Side-chain swaps in a minibinder against a halobacterial thioredoxin

The target surface in question spans the active-site loop of thioredoxin from Halobacteria, the loops beside it and a nearby strand. The binder is a 64-residue miniprotein with a helix and three strands.

Target sequence: MSESEFVTDEPIHVESVEHFQELVDRDGVVLVDFYADWCGPCKMLEPIVENIAADTDAVVLKVDTEELGQLSAAYQVQSIPNVVFFADGEPKKRVVGMRGEEVLRSVVEELSS

Starting binder: NLKRKKIKKKIKKKAEEIFNFIKENAVFDPGDTPGFAFRFKDKDYDETVDVEVEYKDGKLYIYF

Folding the sequences together gives this model.
């Protein structure tokens, strides 16, 4: 399985804290989407982050707050959707609540420079 | 009933607190298409409620 090609075209579902740490510790932009299946606004954001994963060099991660509550706590996620942007291994920006694709793309572009 | 009224009032207060945080800390205007959700746990009645919030036409709509 070609993991690097598959990973760059679609959002990656984070499986553990260790998996998360490995994925965010990289060059470039990582967009982390904290979500839950019961969250309607999170479902509305899903196609948007899929487009970003497909159309940009950003790596998109999906963190299920029901499965990985300790990650949610570590990043002080008090409401969802909650998108945390990493650049070169460091958290740089946060967007809270359902927002349009142009909003998220502009953050990716800002951090890619 | 009083239980439902008290829980509803607490949920509304929490939703407004989160919305104000978003508005004060947003990179972009929260009025675009803001929607968010949170889990509310009422300690007095030992209940957990999943709450959805929509901001539309200058008003918050709260669903639970």
């Amino acid at each position: 399985m070609s993991e690097s090609e598959f990973v760059t075209d679609e959002p990656i579902h984070v499986e553990s804290v260790e998996h998360f740490q490995e994925l965010v510790d990289r060059d470039g932009v990582v967009l982390v989407d904290f979500y839950a299946d019961w969250c309607g606004p999170c479902k509305m954001l899903e196609p948007i982050v899929e487009n970003i994963a497909a159309d940009t060099d950003a790596v998109v991660l999906k963190v299920d707050t029901e499965e990985l509550g300790q990650l949610s706590a570590a990043y002080q996620v008090q409401s969802i959707p909650n998108v945390v942007f990493f650049a070169d291994g460091e958290p740089k920006k946060r967007v809270v609540g359902m927002r349009g694709e142009e909003v998220l793309r502009s953050v990716v572009e800002e951090l890619s420079s | 009933n009083l239980k439902r009224k008290k829980i509803k009032k607490k949920i509304k207060k929490k939703a407004e607190e989160i919305f104000n945080f978003i508005k004060e800390n947003a990179v972009f205007d929260p009025g675009d298409t803001p929607g968010f959700a949170f889990r509310f746990k009422d300690k007095d009645y030992d209940e957990t409620v999943d709450v959805e919030v929509e901001y539309k036409d200058g008003k918050l709509y709260i669903y639970f």

All structures and outcomes here come from computer predictions of the complex and its interface, not from measurements. Each step makes its swaps in the parent sequence, meaning the best binder so far, and is compared with it.

Problem 1. The swaps are F to W at position 28 and D to Q at position 29. Label the variant as gain, loss or neutral for predicted binding.

Solution. Neutral. The starting binder has no reliable placement on the target. In the variant, loop residue W28 only grazes target R99 and Q29 finds no lasting partner, apparently too little to matter. Neither swap is kept.

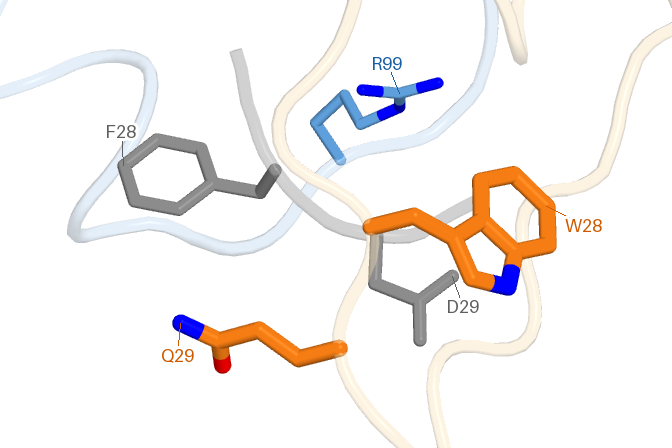
D to Q at position 29 and F to W at position 28 near target R99, with the old binder laid onto the new pose, old side chains gray, new ones orange and target residues blue. In every panel, a dashed line is a polar contact in that particular model; some don't hold up in repeat predictions, and the text doesn't count them.

Problem 2. Can a variant with R to P at position 39 and D to P at position 50 out-bind the parent sequence?

Solution. No, it is predicted to fall short. Neither version docks convincingly, so contacts offer no explanation. Both positions lie in strands, where proline, lacking a backbone NH, may disrupt pairing.

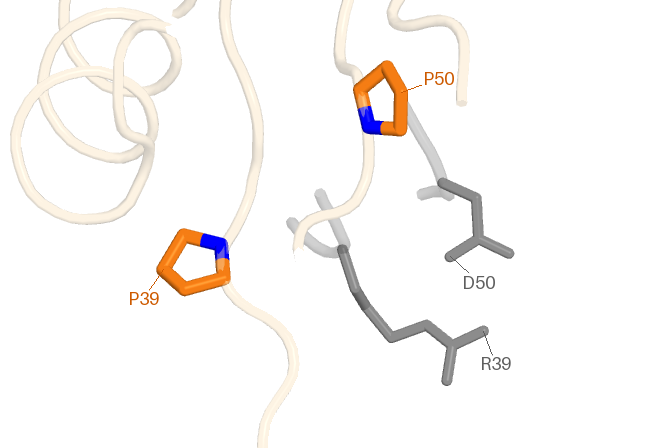
R to P at position 39 and D to P at position 50, with the old binder laid onto the new pose.

Problem 3. Would you expect I to K at position 18 and F to Y at position 36 to loosen the binder's hold?

Solution. No, the predicted hold is about the same. The helix gains a charge and the first strand a hydroxyl, but the binder still finds no definite place on the target. The parent sequence stays.

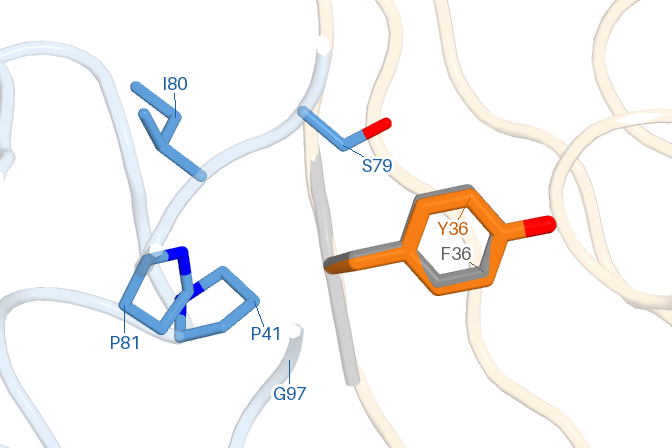
F to Y at position 36, with target P41, S79, I80, P81 and G97.

Problem 4. Would the binder bind better or worse after A to M at position 37 and D to I at position 50?

Solution. Worse, by prediction. The first and second strands gain hydrophobic bulk, yet the placement remains uncertain, so the loss cannot be traced to a contact.

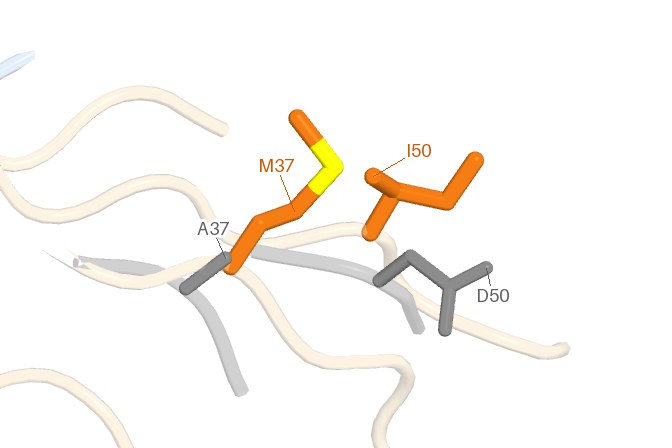
A to M at position 37 and D to I at position 50, with the old binder laid onto the new pose.

Problem 5. Take D to E at position 29 and K to E at position 43. Is this a gain, a loss or neutral for predicted binding?

Solution. Neutral. Of the new loop glutamates, E29 just brushes target V103 and E43 makes no lasting contact. Neither charge appears to find a partner, and the swaps are dropped.

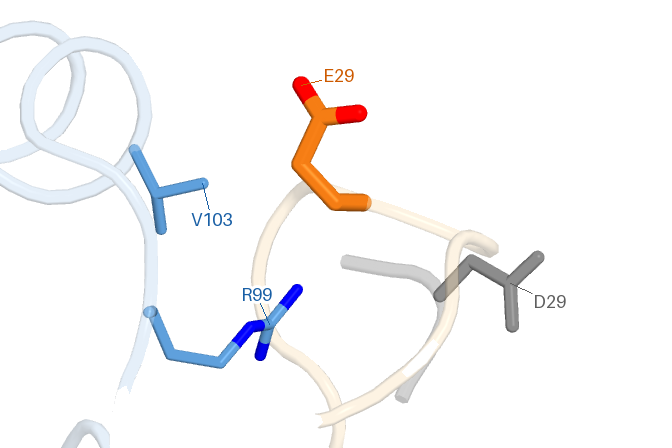
D to E at position 29, with target R99 and V103.

Problem 6. Can a variant with K to W at position 8, D to Y at position 50 and Y to F at position 63 out-bind the parent sequence?

Solution. No, its computed binding is weaker. These aromatic swaps in the helix and the second and third strands produce no settled complex from which to read a cause.

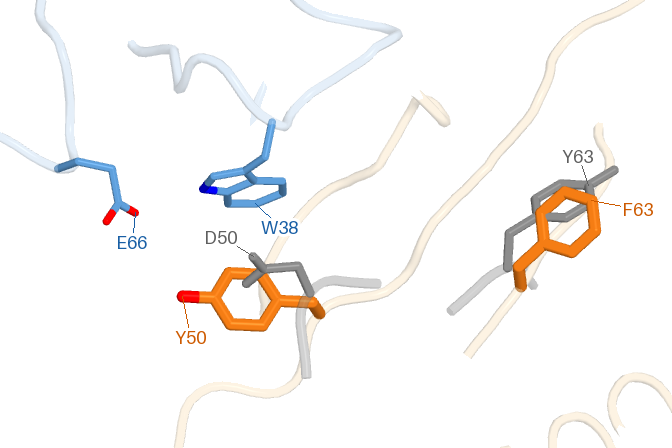
D to Y at position 50 and Y to F at position 63, with target W38 and E66.

Problem 7. Would you expect F to Y at position 38 and D to A at position 50 to loosen the hold?

Solution. Yes, it loosens in the model, again without a trustworthy placement. Variants replacing binder D50 with proline, isoleucine, tyrosine and alanine all lose ground. This suggests that the second strand's aspartate is useful, although it never changes alone.

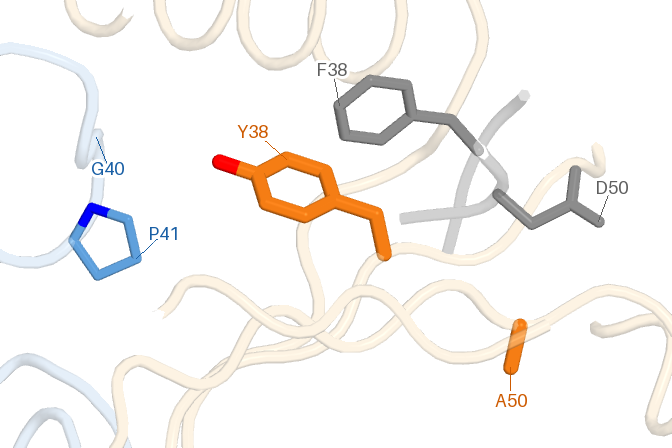
F to Y at position 38 and D to A at position 50 near target G40 and P41, with the old binder laid onto the new pose.

Problem 8. Would binding be better or worse after F to G at position 36 and E to R at position 52?

Solution. Worse, according to the prediction. Glycine may destabilize the first strand, and the second undergoes a charge reversal, but there are no dependable contacts to show which matters.

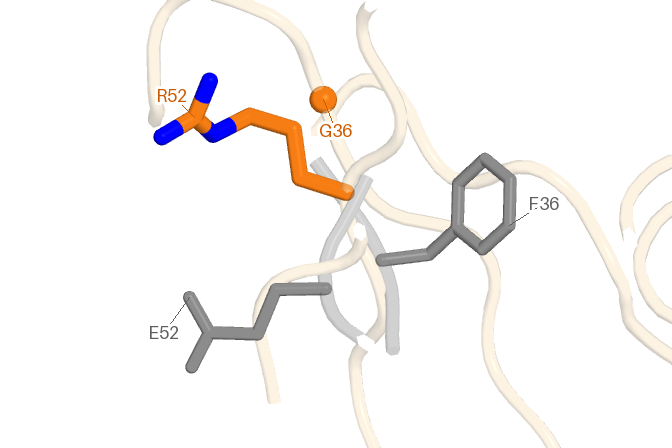
E to R at position 52 and F to G at position 36, with the old binder laid onto the new pose.

Problem 9. Label V to L at position 27 with P to I at position 34 as gain, loss or neutral.

Solution. A large predicted gain. The previously unplaced binder now has a defined interface. Its loop residue L27 rests against target V95, forms a backbone-to-backbone hydrogen bond with target R94, and hydrogen bonds through its backbone to target R99. In the first strand, I34 lies against target G97 and R99.

Removing proline may let that strand extend along the target, while leucine may reach hydrophobic surface that valine cannot. The credit cannot be divided, and both swaps enter the parent sequence.

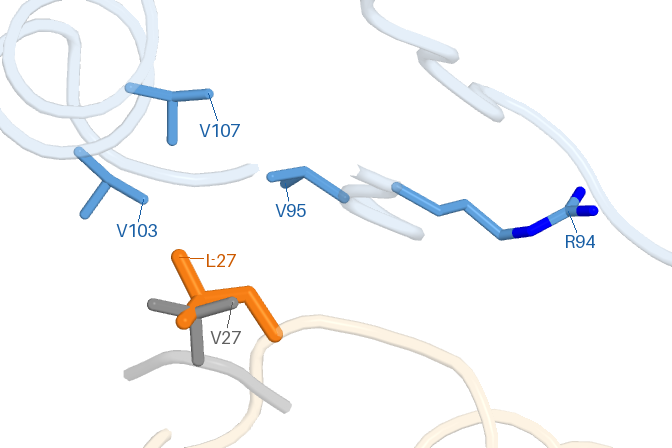
V to L at position 27, with target R94, V95, V103 and V107.

Problem 10. Can a variant with I to Y at position 22, D to E at position 29 and I to V at position 34 out-bind the parent sequence?

Solution. No, it ties in the prediction. Helix residue I22 touches target V96. Y22 keeps that contact, adds packing against target Q78 and R94, and hydrogen bonds to target N82 and the backbones of Q76 and Q78. Binder V34 retains the partners of I34, and position 29 stays unengaged.

Meanwhile binder F21 shifts from target R94 to Q78, and binder A26 and L27 lose their packing and backbone bond, respectively, with R94. These losses may cancel what tyrosine adds. The swaps are not kept.

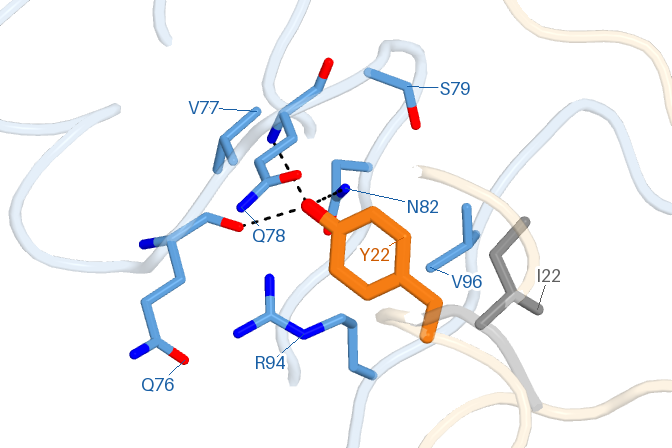
I to Y at position 22, with target residues including Q76, Q78, N82, R94 and V96.

Problem 11. Would you expect L to I at position 27 and E to L at position 54 to loosen the hold?

Solution. No, the predicted hold tightens. Binder I27 preserves leucine's contacts with target R94, V95 and R99, while position 54, in the second strand, has no steady partner before or after. A salt bridge appears between binder D29 and target R99, so a subtle adjustment of the loop may be responsible. Neither swap is isolated, and both are carried forward.

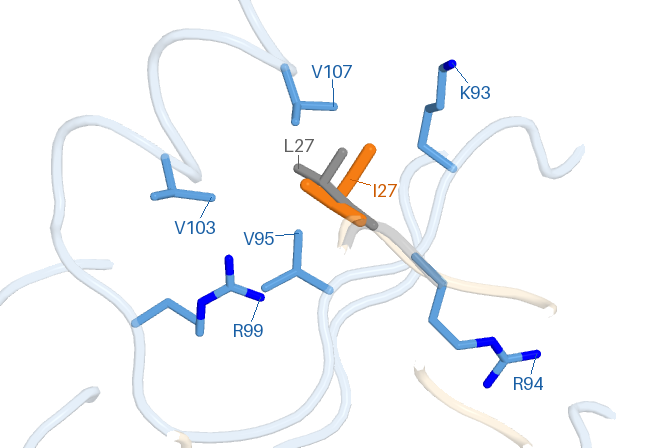
L to I at position 27, with target K93, R94, V95, R99, V103 and V107.

Problem 12. Would binding be better or worse after F to M at position 19, G to A at position 35 and F to Q at position 64?

Solution. Far worse, in the model. In the first strand, A35 keeps glycine's backbone bond with target M98 and adds contact with target P41, while binder R39 meets target W38. However, binder F21 leaves target Q76, and target R94 loses its packing with binder A26 and its backbone bond with I27.

Neither helix position 19 nor terminal position 64 steadily touches the target in either version, so any harm from them is probably indirect. The parent sequence stays.

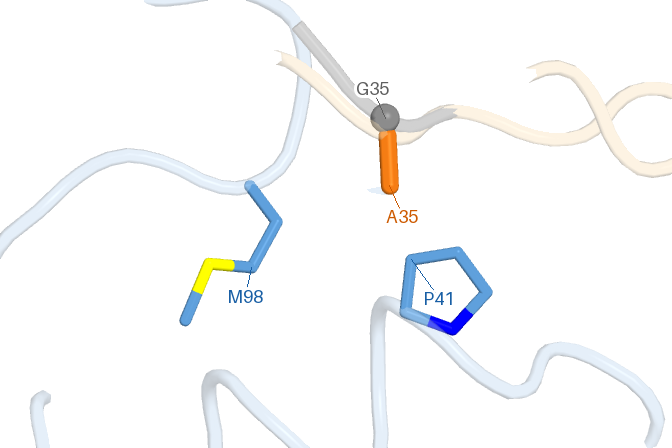
G to A at position 35, with target P41 and M98.

Problem 13. Label F to E at position 40 with T to P at position 48 as gain, loss or neutral.

Solution. A large predicted loss. In the parent sequence, T48 leans on target W38 and F40 has no stable target contact. The variant no longer docks reliably. A charge in place of an aromatic ring, together with a proline in the next strand, may damage the binder's own sheet.

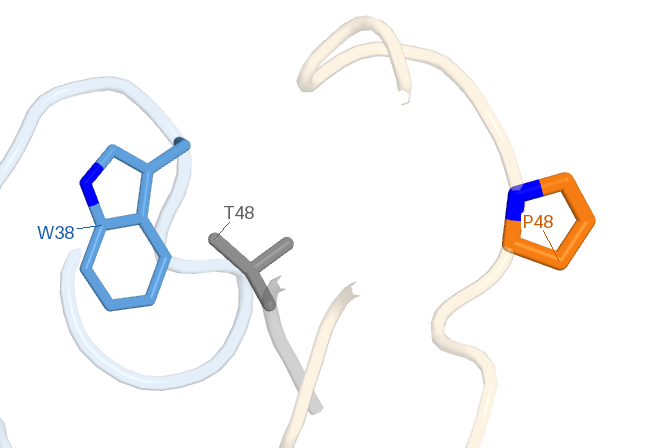
T to P at position 48 near target W38, with the variant laid onto the earlier design's pose.

Problem 14. Can a variant with A to L at position 37 and T to N at position 48 out-bind the parent sequence?

Solution. No, it is predicted to fall far short. Binder A37 nestles against target W38 and C39 and pairs its backbone with target I80, whereas the variant has no clear placement. Leucine may be too large for so close an approach. Asparagine, like proline, also suits a strand less well than threonine, so either swap could be responsible.

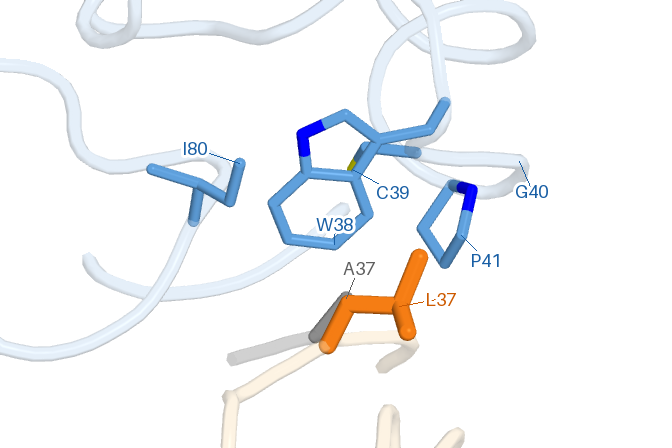
A to L at position 37, with target W38, C39, G40, P41 and I80.

Problem 15. Would you expect G to A at position 35, K to F at position 41 and F to Q at position 64 to loosen the hold?

Solution. No, the computed hold tightens, and all three swaps are kept. Binder A35 again adds a methyl group against target P41 while retaining the bond to M98. Binder positions 41, in the first strand, and 64 remain without steady target contacts. Binder I18 and F21 gain packing against target Q78, and binder D32 takes over from D29 in the salt bridge to target R99. Binder T48 leaves target W38, so that contact seems dispensable.

Step 12 shares this parent sequence and the swaps at 35 and 64. The contrast therefore points to a cost of replacing F19, a benefit of F41, or both, perhaps through the binder's internal packing.

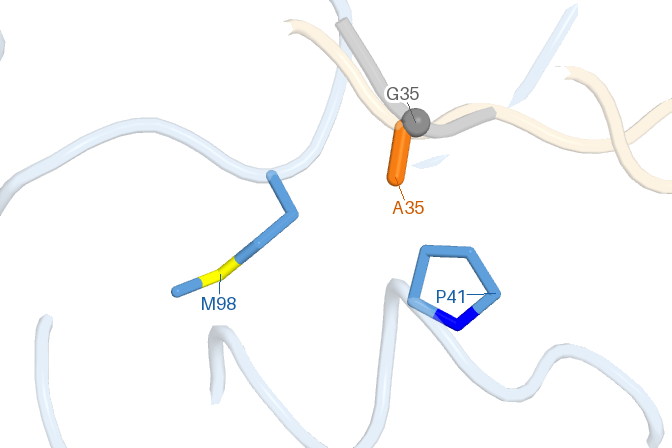
G to A at position 35, with target P41 and M98.

Problem 16. Would binding be better or worse after I to L at position 18, D to H at position 32 and F to V at position 38?

Solution. Far worse, by prediction. In the parent sequence, I18 meets target Q78, D32 pairs with target R99 and F38 covers target S79. The variant has no dependable placement. Histidine removes the negative charge, valine offers less surface and leucine changes the shape, and any of these could contribute.

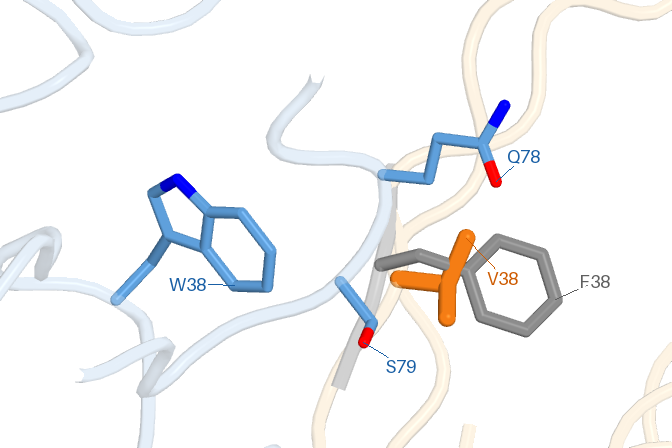
F to V at position 38, with target W38, Q78 and S79.

Problem 17. Take A to L at position 26, I to H at position 34 and E to Q at position 52. Is this a gain, a loss or neutral?

Solution. A large predicted loss. Binder position 26 trades target R94 for V96. Binder H34 keeps the packing against target R99 and adds a hydrogen bond to it, while position 52 exchanges contact with target P41 for hydrogen bonds to the backbones of W38 and G40.

Binder I27 gains target V103, but helix residues I18 and F21 lose target Q78, and F21 also loses Q76. The bulkier loop residue may displace the helix at a cost the new bonds cannot repay, although no swap is tested alone.

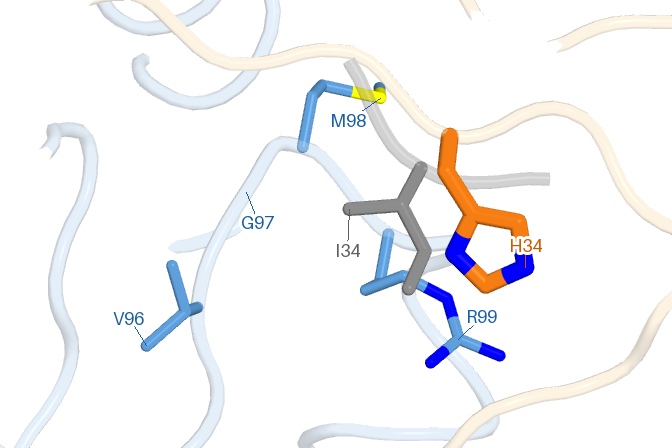
I to H at position 34, with target V96, G97, M98 and R99.

The best design overall comes from step 15. It carries I27, I34, A35, F41, L54 and Q64 as its changes, has a confidently modelled interface, and is predicted to bind far better than the start.

Final binder: NLKRKKIKKKIKKKAEEIFNFIKENAIFDPGDTIAFAFRFFDKDYDETVDVEVLYKDGKLYIYQ

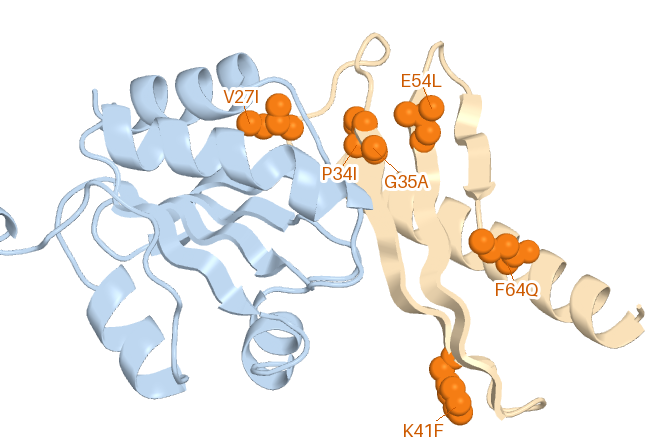
The final complex, with the target pale blue, the binder pale orange and side chains that differ from the start as orange spheres.

Against this target, the predictions favor backbone pairing supported by hydrophobic side chains of suitable size. Binder positions 27, 35 and 37 bond to the backbones of target R94, M98 and I80, respectively. The favored designs have isoleucine or leucine at 27 against target V95, isoleucine or perhaps valine at 34 against target R99, and small residues at 35 and 37 beside target P41 and W38.

Around this center, they keep nonpolar I18, F21, I22 and A26 over the target patch of Q76, Q78, R94 and V96, and aromatic F36 and F38 over target S79. Binder D32 and R39 supply opposite charges to target R99 and E66, while acidic D50 and E52 rest against target W38 and P41.

Because the swaps come in groups, the warnings are inferences. The predictions disfavor proline in the strands, bulk at binder positions 26 and 37, and replacing binder D50 or phenylalanines such as F19 and F40 that may support the fold. They also give no reason to add hydrogen bonds at the expense of existing helix packing or backbone pairing.